# Minibinder variants against the XerC core-binding domain

The binder covered a helical surface on the core-binding domain of the tyrosine recombinase XerC from Natranaerobius thermophilus, where basic side chains surround a small hydrophobic patch. All structures and changes in binding came from computation, and none was checked by measurement.

Target sequence: MRNELLDFLEFLKGEKNLSHYTVDNYYKDLTQAENFFNEQFELYQWDEVTHKHIRHFLAYLKDKNYEKSTTARKLSAIRSLFKFLT

Starting minibinder, 94 residues: SIEELVEIAPSGFDFFADSEIDNAEIAKLLAQIVAAAGKDLKKVKKLLKKLRKALKKEKKKLKKKGASEDILAQIDYLEFVAEDATEVARELEQ

Structure prediction before any mutation:
């Protein structure tokens, strides 16, 4: 999981030329998702993550009282990572 | 399961209602999906196909207008809801 996340961040820096602030937000959002999947489902590969696992992550964010815009941003980061990995 | 579909559909509508997305076609499709969930799987699948197309069209339109990343992420959220519901509907046919 960690290696693919780091590869994605290098892609964002090099290919997309995104700001340090933007790349840092991707790192934080994707690290939170990785920790959730590790801790709640014992998932250690991104290709093991299903729509059901992601639905549980969104429910977790709602239970933590994250705003809908913040939840949407975190989900968008996950979807961007999966697009990069395919 | 039917129970998953009945839960996913209202969650999408509730998210949309609180969102910055101003699109009458998307609103109508979400309401129709909520009404059909748990009653008519064939209708839900047809409406989900229309919803996915409407979301892609709206995302392209908003990108051309220079919409904020926040609004684009809200479209992405609804795209995920539509994809998740579609996957559940396909599993119910198997």
């Amino acid at each position: 999981m960690r290696n693919e996340l780091l590869d994605f961040l290098e892609f964002l820096k090099g290919e997309k030329n995104l700001s340090h602030y933007t790349v840092d937000n991707y790192y934080k959002d994707l690290t939170q998702a990785e920790n959730f999947f590790n801790e709640q489902f014992e998932l250690y590969q991104w290709d093991e993550v299903t729509h059901k696992h992601i639905r549980h992550f969104l429910a977790y964010l709602k239970d933590k009282n994250y705003e809908k815009s913040t939840t949407a941003r975190k989900l968008s980061a996950i979807r961007s990572l999966f697009k990069f990995l395919t | 399961s039917i129970e998953e579909l009945v839960e996913i559909a209202p969650s999408g509508f509730d998210f949309f209602a609180d969102s910055e997305i101003d699109n009458a076609e998307i609103a109508k499709l979400l309401a129709q999906i909520v009404a059909a969930a748990g009653k008519d799987l064939k209708k839900v699948k047809k409406l989900l196909k229309k919803l996915r197309k409407a979301l892609k069209k709206e995302k392209k339109k908003l990108k051309k207008k220079g919409a904020s990343e926040d609004i684009l992420a809200q479209i992405d959220y609804l795209e995920f809801v539509a994809e998740d519901a579609t996957e559940v509907a396909r599993e119910l046919e198997q």

The target's patch comprised Ile54, Leu58, Ala72 and Leu75, bordered by His51, Arg55, Lys68, Ser76 and Arg79. The binder met this surface with its first and fourth helices. Each variant was made from the best design so far, called the parent, and compared with it. Residues belong to the binder unless marked as the target's.

1. The first variant was p.Glu4Met/p.Tyr77Phe. Glu4, in the first helix, formed a salt bridge with target Arg55, while Tyr77, in the fourth, lay against target Leu58, Ala72 and Leu75. With these changes, predicted binding weakened greatly. No reliable complex emerged. Losing the charge pair was a plausible cause, though the missing tyrosine hydroxyl may also have mattered.

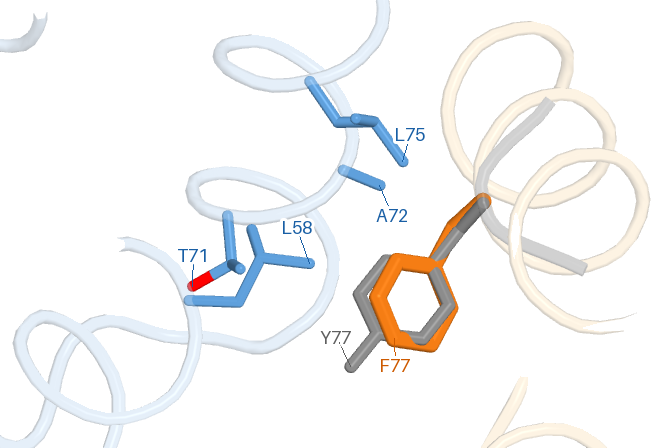
The p.Tyr77Phe change beside target Leu58, Thr71, Ala72 and Leu75, with the old side chain gray, the new one orange and target residues blue. Here and below, any dashes link polar atoms that lie close in one sampled model; the text goes by what most predictions agree on, which may be fewer bonds.

2. In p.Glu4Arg/p.Asp18Glu, both changes fell on first-helix acids, which paired with target Arg55 and Lys68 respectively. The predicted interaction suffered badly. The binder's placement became uncertain. Arg4 would have faced a like charge, probably a greater disturbance than lengthening Asp18, but the two were not separated.

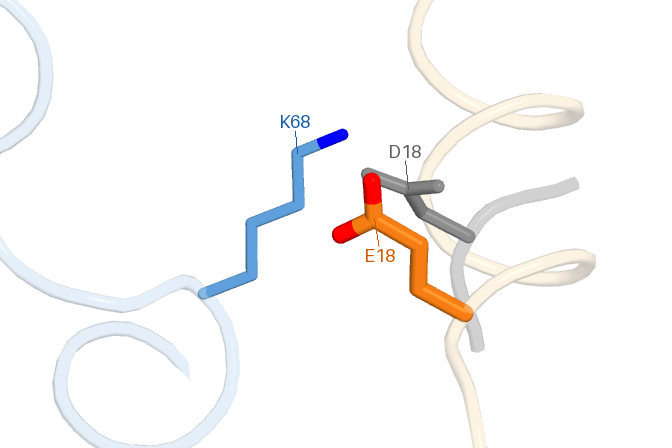
The p.Asp18Glu change beside target Lys68.

3. The variant p.Ile2Thr/p.Glu3Ala altered residues at the start of the first helix that had no lasting contact with the target. The bottom line was improved predicted binding, and this became the parent. Neither new residue engaged the target, so contacts did not explain the gain.

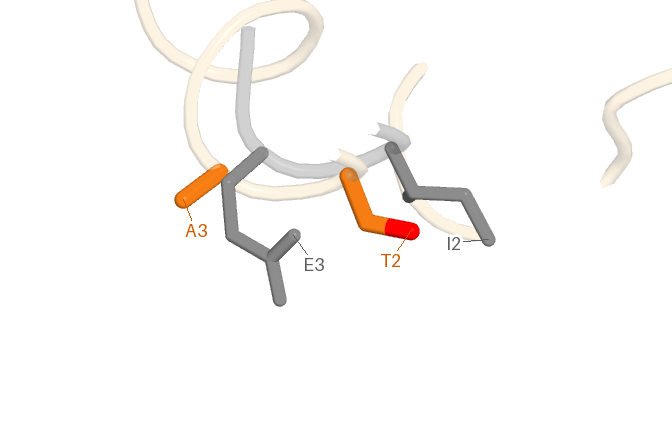
The p.Ile2Thr/p.Glu3Ala changes, with no target residue close enough to draw.

4. Both changes in p.Asp70Ser/p.Val88Phe lay in the fourth helix, where Asp70 made no steady target contact and Val88 only grazed target Arg55. The prediction placed this variant far below the parent. It yielded no dependable binding arrangement. A large ring might have crowded the interface edge, or losing Asp70 might have unsettled the helix.

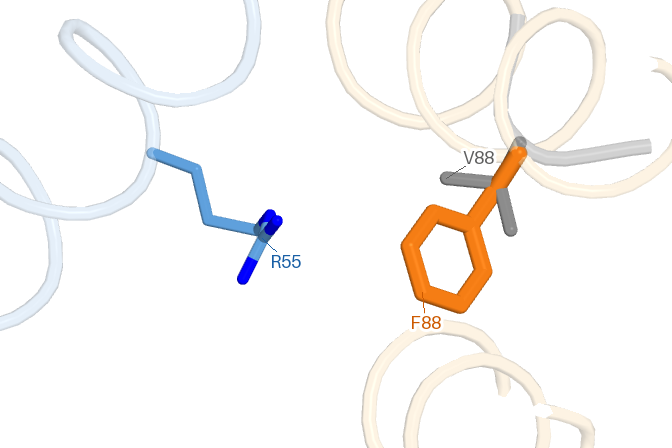
The p.Val88Phe change beside target Arg55.

5. The single change p.Phe15Trp enlarged a first-helix ring that rested on target Lys68. Here the change lowered predicted binding sharply. Trp15 still met target Lys68 and also reached target Ala72. The added contact did not account for the loss, though the bigger ring may have fitted poorly among its neighbours.

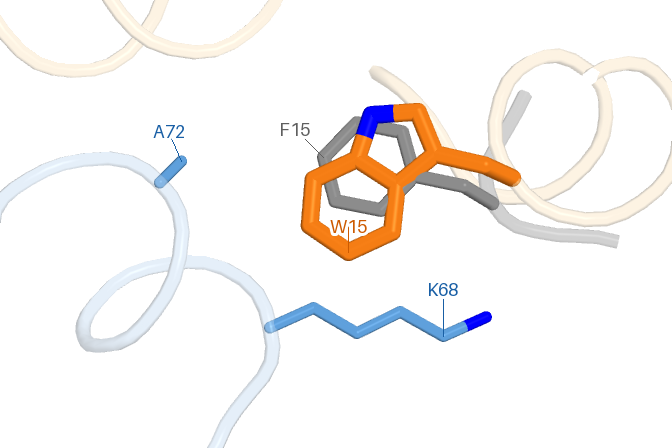
The p.Phe15Trp change beside target Lys68 and Ala72.

6. In p.Ala73Glu/p.Tyr77Phe, the original fourth-helix alanine touched target Ala72, and the tyrosine covered target Leu58, Thr71, Ala72 and Leu75. The mutant was expected to bind much less avidly than the parent. Glu73 extended to target Arg73 and Ser76 without forming a salt bridge, Phe77 lost target Thr71, and Asp18 stopped packing against target Lys68. A long, charged side chain may have suited the close approach at position 73 poorly.

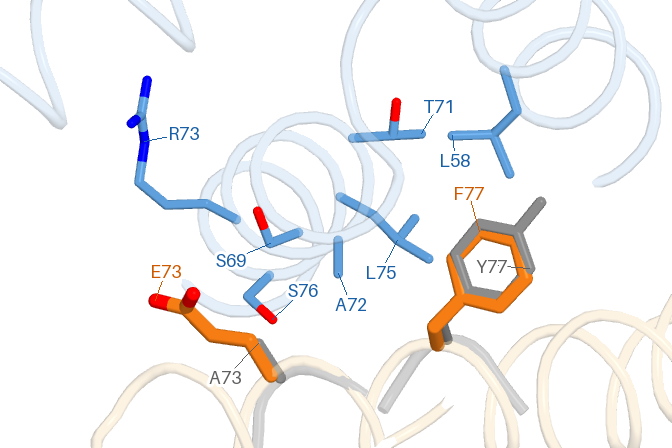
The p.Ala73Glu/p.Tyr77Phe changes near target Leu58, Thr71, Ala72, Arg73, Leu75 and Ser76.

7. Next came p.Phe80Asn/p.Asp84Ser, in the fourth helix. Phe80 nestled among target His51, Ile54, Arg55, Leu58 and Leu75, while Asp84 touched target His51 and paired with target Arg55. With both replaced, predicted binding fell steeply. No convincing complex was found, probably because small polar residues supplied neither the hydrophobic bulk nor the charge.

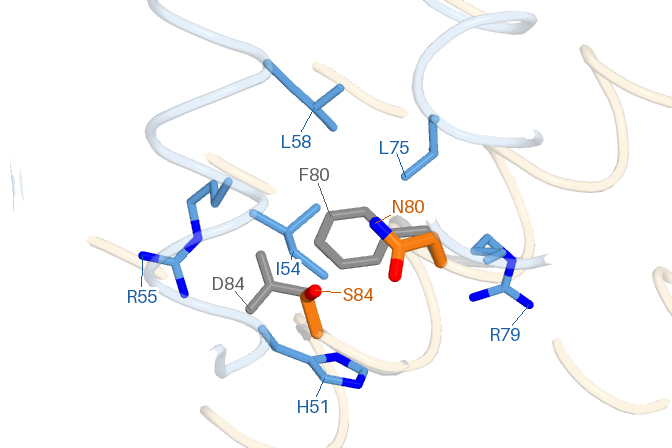
The p.Phe80Asn/p.Asp84Ser variant laid onto the parent's pose, near target His51, Ile54, Arg55, Leu58, Leu75 and Arg79.

8. The variant p.Asp76Gln/p.Tyr77Met changed a fourth-helix aspartate that hydrogen-bonded to target Ser76, along with the adjacent tyrosine on the hydrophobic patch. The modelled interaction suffered severely. Both new residues kept the old partners, but the binder shifted and Phe80 lost touch with target Arg55. The flexible replacements may have held the helix less precisely.

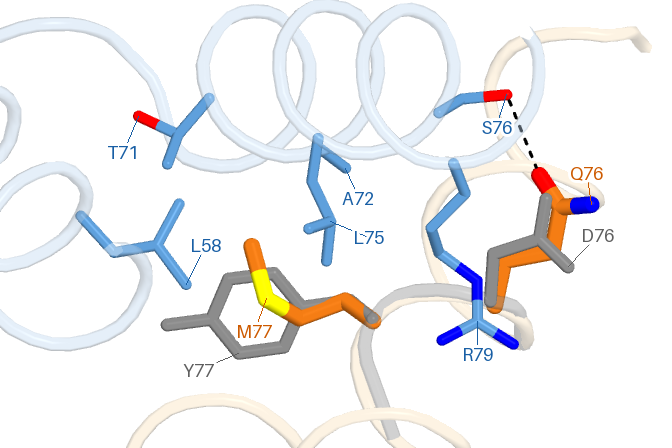
The p.Asp76Gln/p.Tyr77Met changes near target Leu58, Thr71, Ala72, Leu75, Ser76 and Arg79.

9. In p.Phe15Trp/p.Tyr77Val, the residues replaced were the ring on target Lys68 and the ring spanning target Leu58, Thr71, Ala72 and Leu75. The net result was better predicted binding, and both changes were carried forward. Trp15 lay against target Lys68 and Thr71, while Val77 touched only target Ala72 and Leu75. Asp76 gained packing against target Ser76, and Glu83 a hydrogen bond to target His51. Since tryptophan alone had fared badly, the smaller valine probably made room for it near target Thr71. Valine was never tried alone.

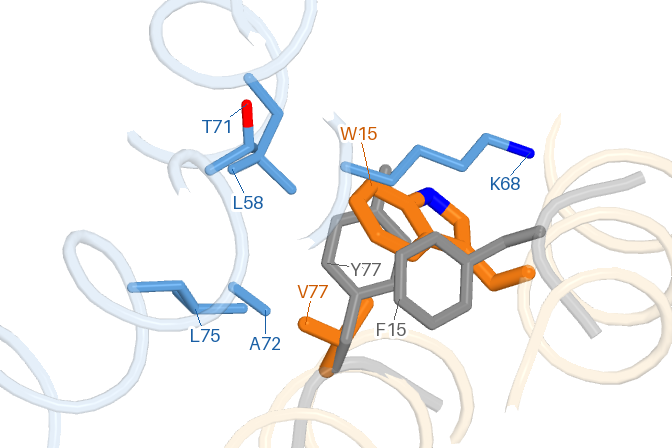
The p.Phe15Trp/p.Tyr77Val changes near target Leu58, Lys68, Thr71, Ala72 and Leu75.

10. The variant p.Trp15Asp/p.Ala73Leu replaced the tryptophan on target Lys68 and Thr71 and the alanine against target Ala72. Computation put it far beneath the parent. Asp15 formed a salt bridge with target Lys68 and Leu73 reached target Arg73, but Asp76 let go of target Ser76 and Phe80 of target Arg79. The new charge pair apparently could not offset the lost ring, the added bulk at position 73, or both.

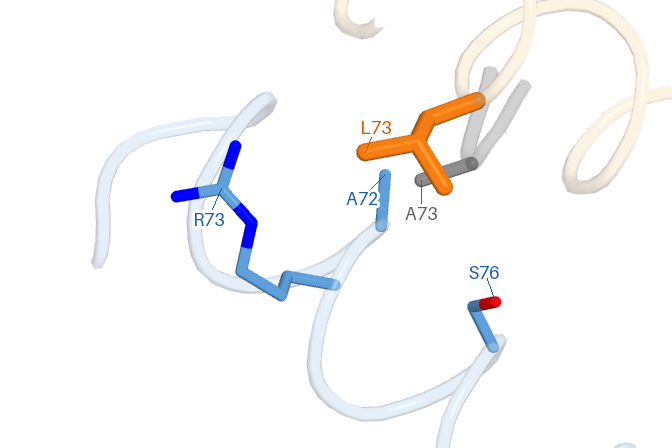
The p.Ala73Leu change beside target Ala72, Arg73 and Ser76.

11. The single change p.Glu4Ile replaced the first-helix acid paired with target Arg55. Here predicted binding dropped greatly. Ile4 made no lasting target contact. With nothing else changed, this pointed to the salt bridge as important, consistent with the earlier methionine and arginine variants.

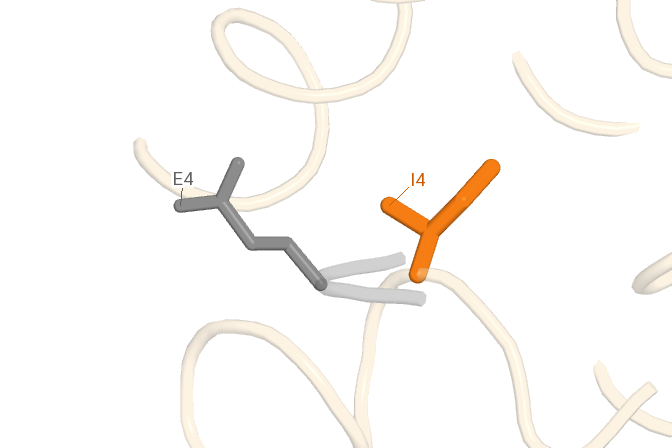
The p.Glu4Ile change, with the old binder laid onto the new pose and no target residue close enough to draw.

12. In p.Asp76Met/p.Glu83Tyr, two fourth-helix acids were exchanged. Asp76 hydrogen-bonded to target Ser76, while Glu83 hydrogen-bonded to target His51 and paired with target Arg79. The mutant was predicted to bind far less avidly than the parent. Met76 merely brushed the target, Tyr83 kept only packing on target His51, and Phe80 lost target Arg79. Asp84 and Glu87 made new contacts with target His51, but these apparently did not make up for the lost polar bonds.

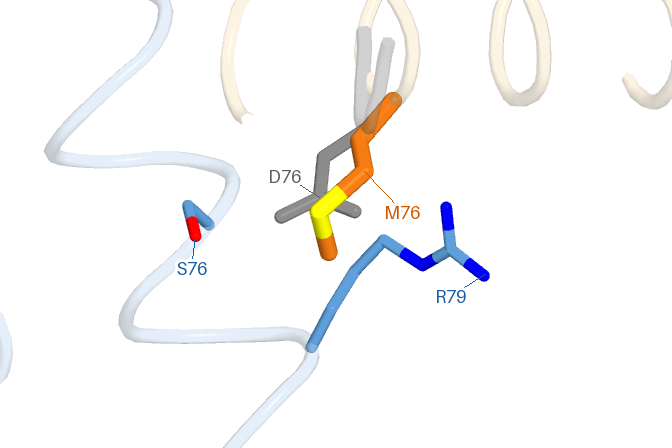
The p.Asp76Met change beside target Ser76 and Arg79.

13. The variant p.Asp76Glu/p.Glu83Lys revisited those partners of target Ser76, His51 and Arg79. With this pair, modelled binding weakened greatly. Glu76 kept the hydrogen bond to target Ser76 but not the packing, Lys83 only leaned on target His51, and Phe80 again lost target Arg79. Placing a positive charge near that arginine was a likely contributor.

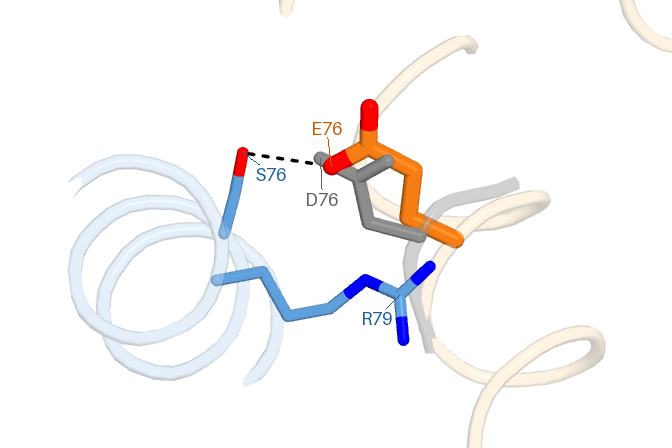
The p.Asp76Glu change beside target Ser76 and Arg79.

14. In p.Ile8Met/p.Phe80Tyr, the first-helix isoleucine rested on target Arg55, and the phenylalanine sat among target His51, Ile54, Arg55, Leu58, Leu75 and Arg79. The predicted interaction suffered. Met8 kept its partner, and Tyr80 hydrogen-bonded to the target backbone at His51 and Arg55. However, Glu79 lost its salt bridge to target Arg79, and Glu83 its hydrogen bond to target His51. Accommodating the hydroxyl may have displaced these neighbours.

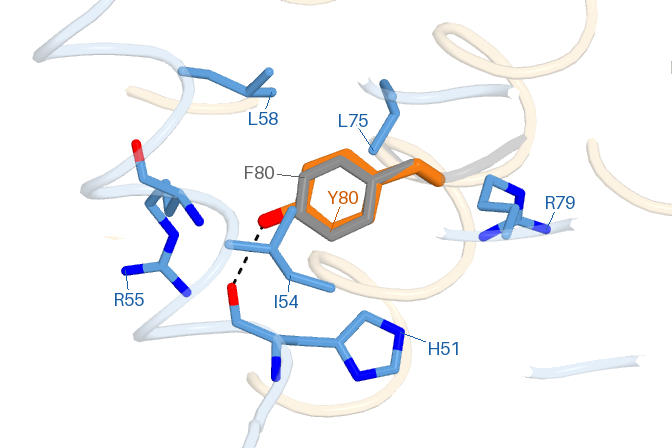
The p.Phe80Tyr change among target His51, Ile54, Arg55, Leu58, Leu75 and Arg79.

15. The variant p.Asp76Asn/p.Phe80Trp neutralized the partner of target Ser76 and enlarged the ring in the hydrophobic patch. The upshot was much poorer predicted binding. Asn76 retained the hydrogen bond without the packing, and Trp80 kept the ring's partners, but Glu83 separated from target His51. Either extra bulk or lost charge could have been responsible.

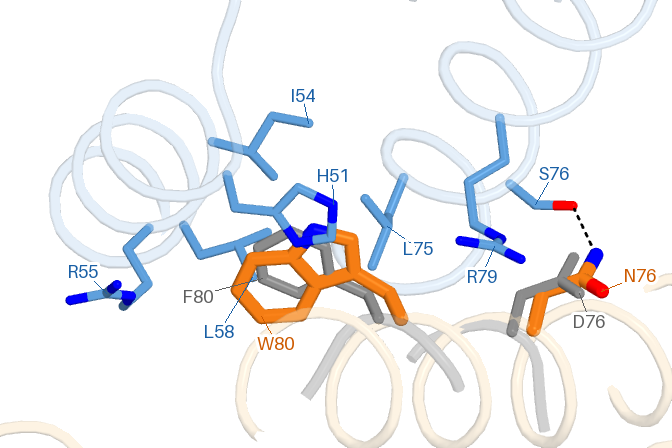
The p.Asp76Asn/p.Phe80Trp changes near target His51, Ile54, Arg55, Leu58, Leu75, Ser76 and Arg79.

16. The single change p.Pro10Ala replaced a first-helix proline that had no steady target contact. The prediction placed it above the parent, which it replaced. Ala10 also stayed clear of the target, but Glu87 gained a hydrogen bond to target His51. Alanine suits helices better than proline does, so it may have steadied the helix carrying Glu4 and Trp15.

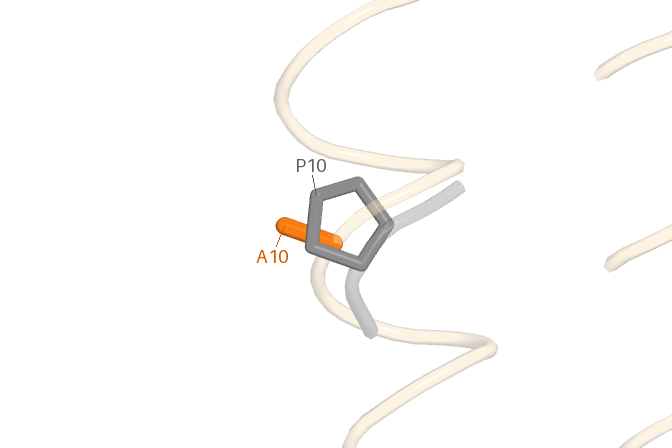
The p.Pro10Ala change, with no target residue close enough to draw.

17. The neighbouring change p.Ser11Asn also involved a residue without a regular target partner. Here predicted binding stayed about the same, and the parent was retained. Asn11 found no partner either, as might be expected of a mild polar swap outside the interface.

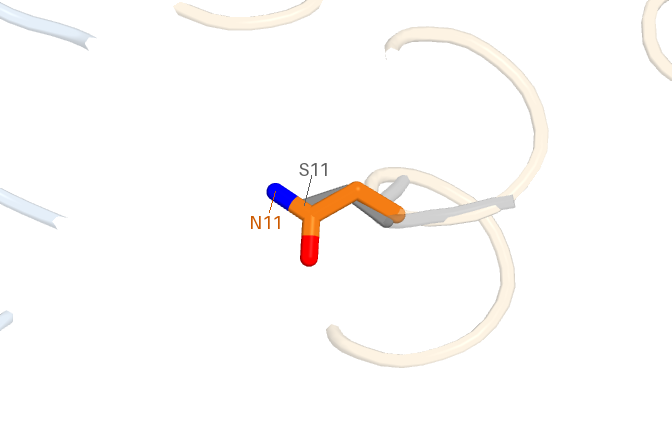
The p.Ser11Asn change, with no target residue close enough to draw.

18. The variant p.Leu62Glu/p.Glu83Asp changed a third-helix leucine that did not engage the target and shortened the acid linking target His51 and Arg79. The mutant was expected to bind less avidly than the parent. Glu62 made no steady contact, and Asp83 kept the salt bridge but lost the hydrogen bond to target His51. Aspartate was perhaps too short to serve both partners, although Glu62 could also have disturbed the fold.

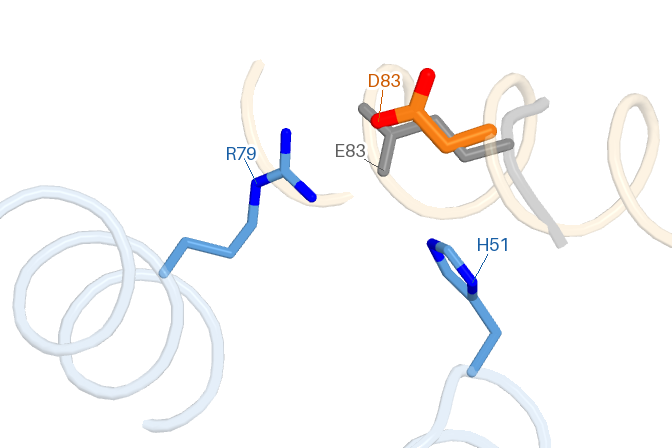
The p.Glu83Asp change beside target His51 and Arg79.

19. In p.Glu4Trp/p.Phe80His, the residues replaced were the acid paired with target Arg55 and the ring in the hydrophobic patch. With these changes, predicted binding declined sharply. The binder could not be placed with confidence. Tryptophan could not form the salt bridge, and histidine was probably too polar for the patch.

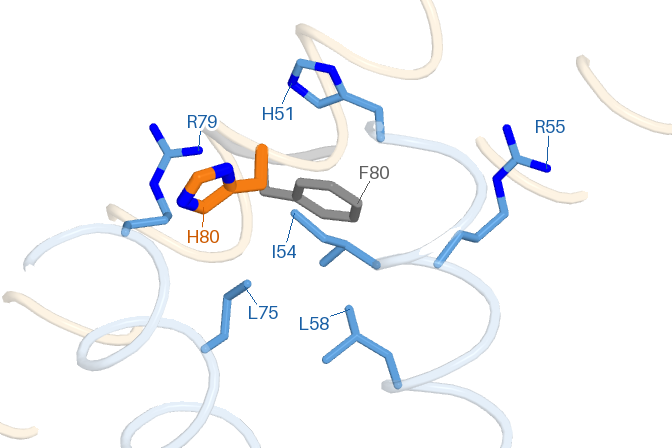
The p.Phe80His change, with the variant laid onto the parent's pose, near target His51, Ile54, Arg55, Leu58, Leu75 and Arg79.

The best design was variant 16, carrying p.Ile2Thr/p.Glu3Ala/p.Pro10Ala/p.Phe15Trp/p.Tyr77Val. It had a confidently modelled interface and was predicted to bind far better than the starting design.

Final sequence: STAELVEIAASGFDWFADSEIDNAEIAKLLAQIVAAAGKDLKKVKKLLKKLRKALKKEKKKLKKKGASEDILAQIDVLEFVAEDATEVARELEQ

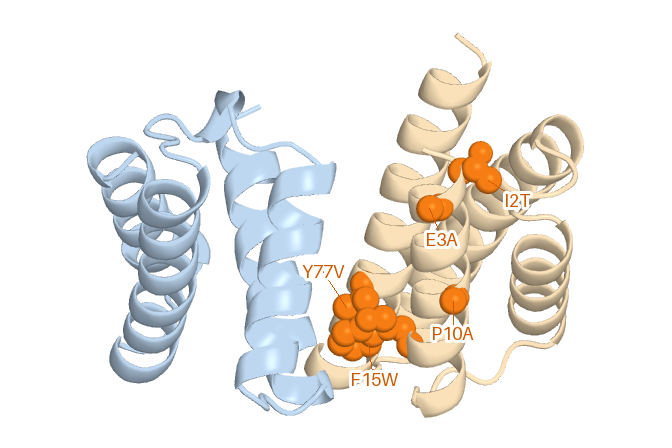
The final complex, with the target pale blue, the binder pale orange and side chains that differ from the start shown as orange spheres.

The predictions favored a hydrophobic centre ringed by acids. Phe80 filled the target's patch around Ile54, Leu58 and Leu75, and a small Ala73 sat against target Ala72. Trp15, on target Lys68 and Thr71, was favored together with the compact Val77, but not with Tyr77. Around the rim, Glu4 and Asp84 paired with target Arg55, Asp18 with target Lys68, and Glu79 and Glu83 with target Arg79. Asp76 hydrogen-bonded to target Ser76, as Glu83 and Glu87 did to target His51. Away from the contacts, alanine was preferred to proline at position 10.

The clearest things to avoid, on these predictions, were losing the acid at position 4 and placing Trp15 alongside Tyr77. Variants that enlarged Ala73, replaced Phe80, or altered the length or charge of Asp76 or Glu83 were also disfavored, though each carried a second change that may have shared the blame.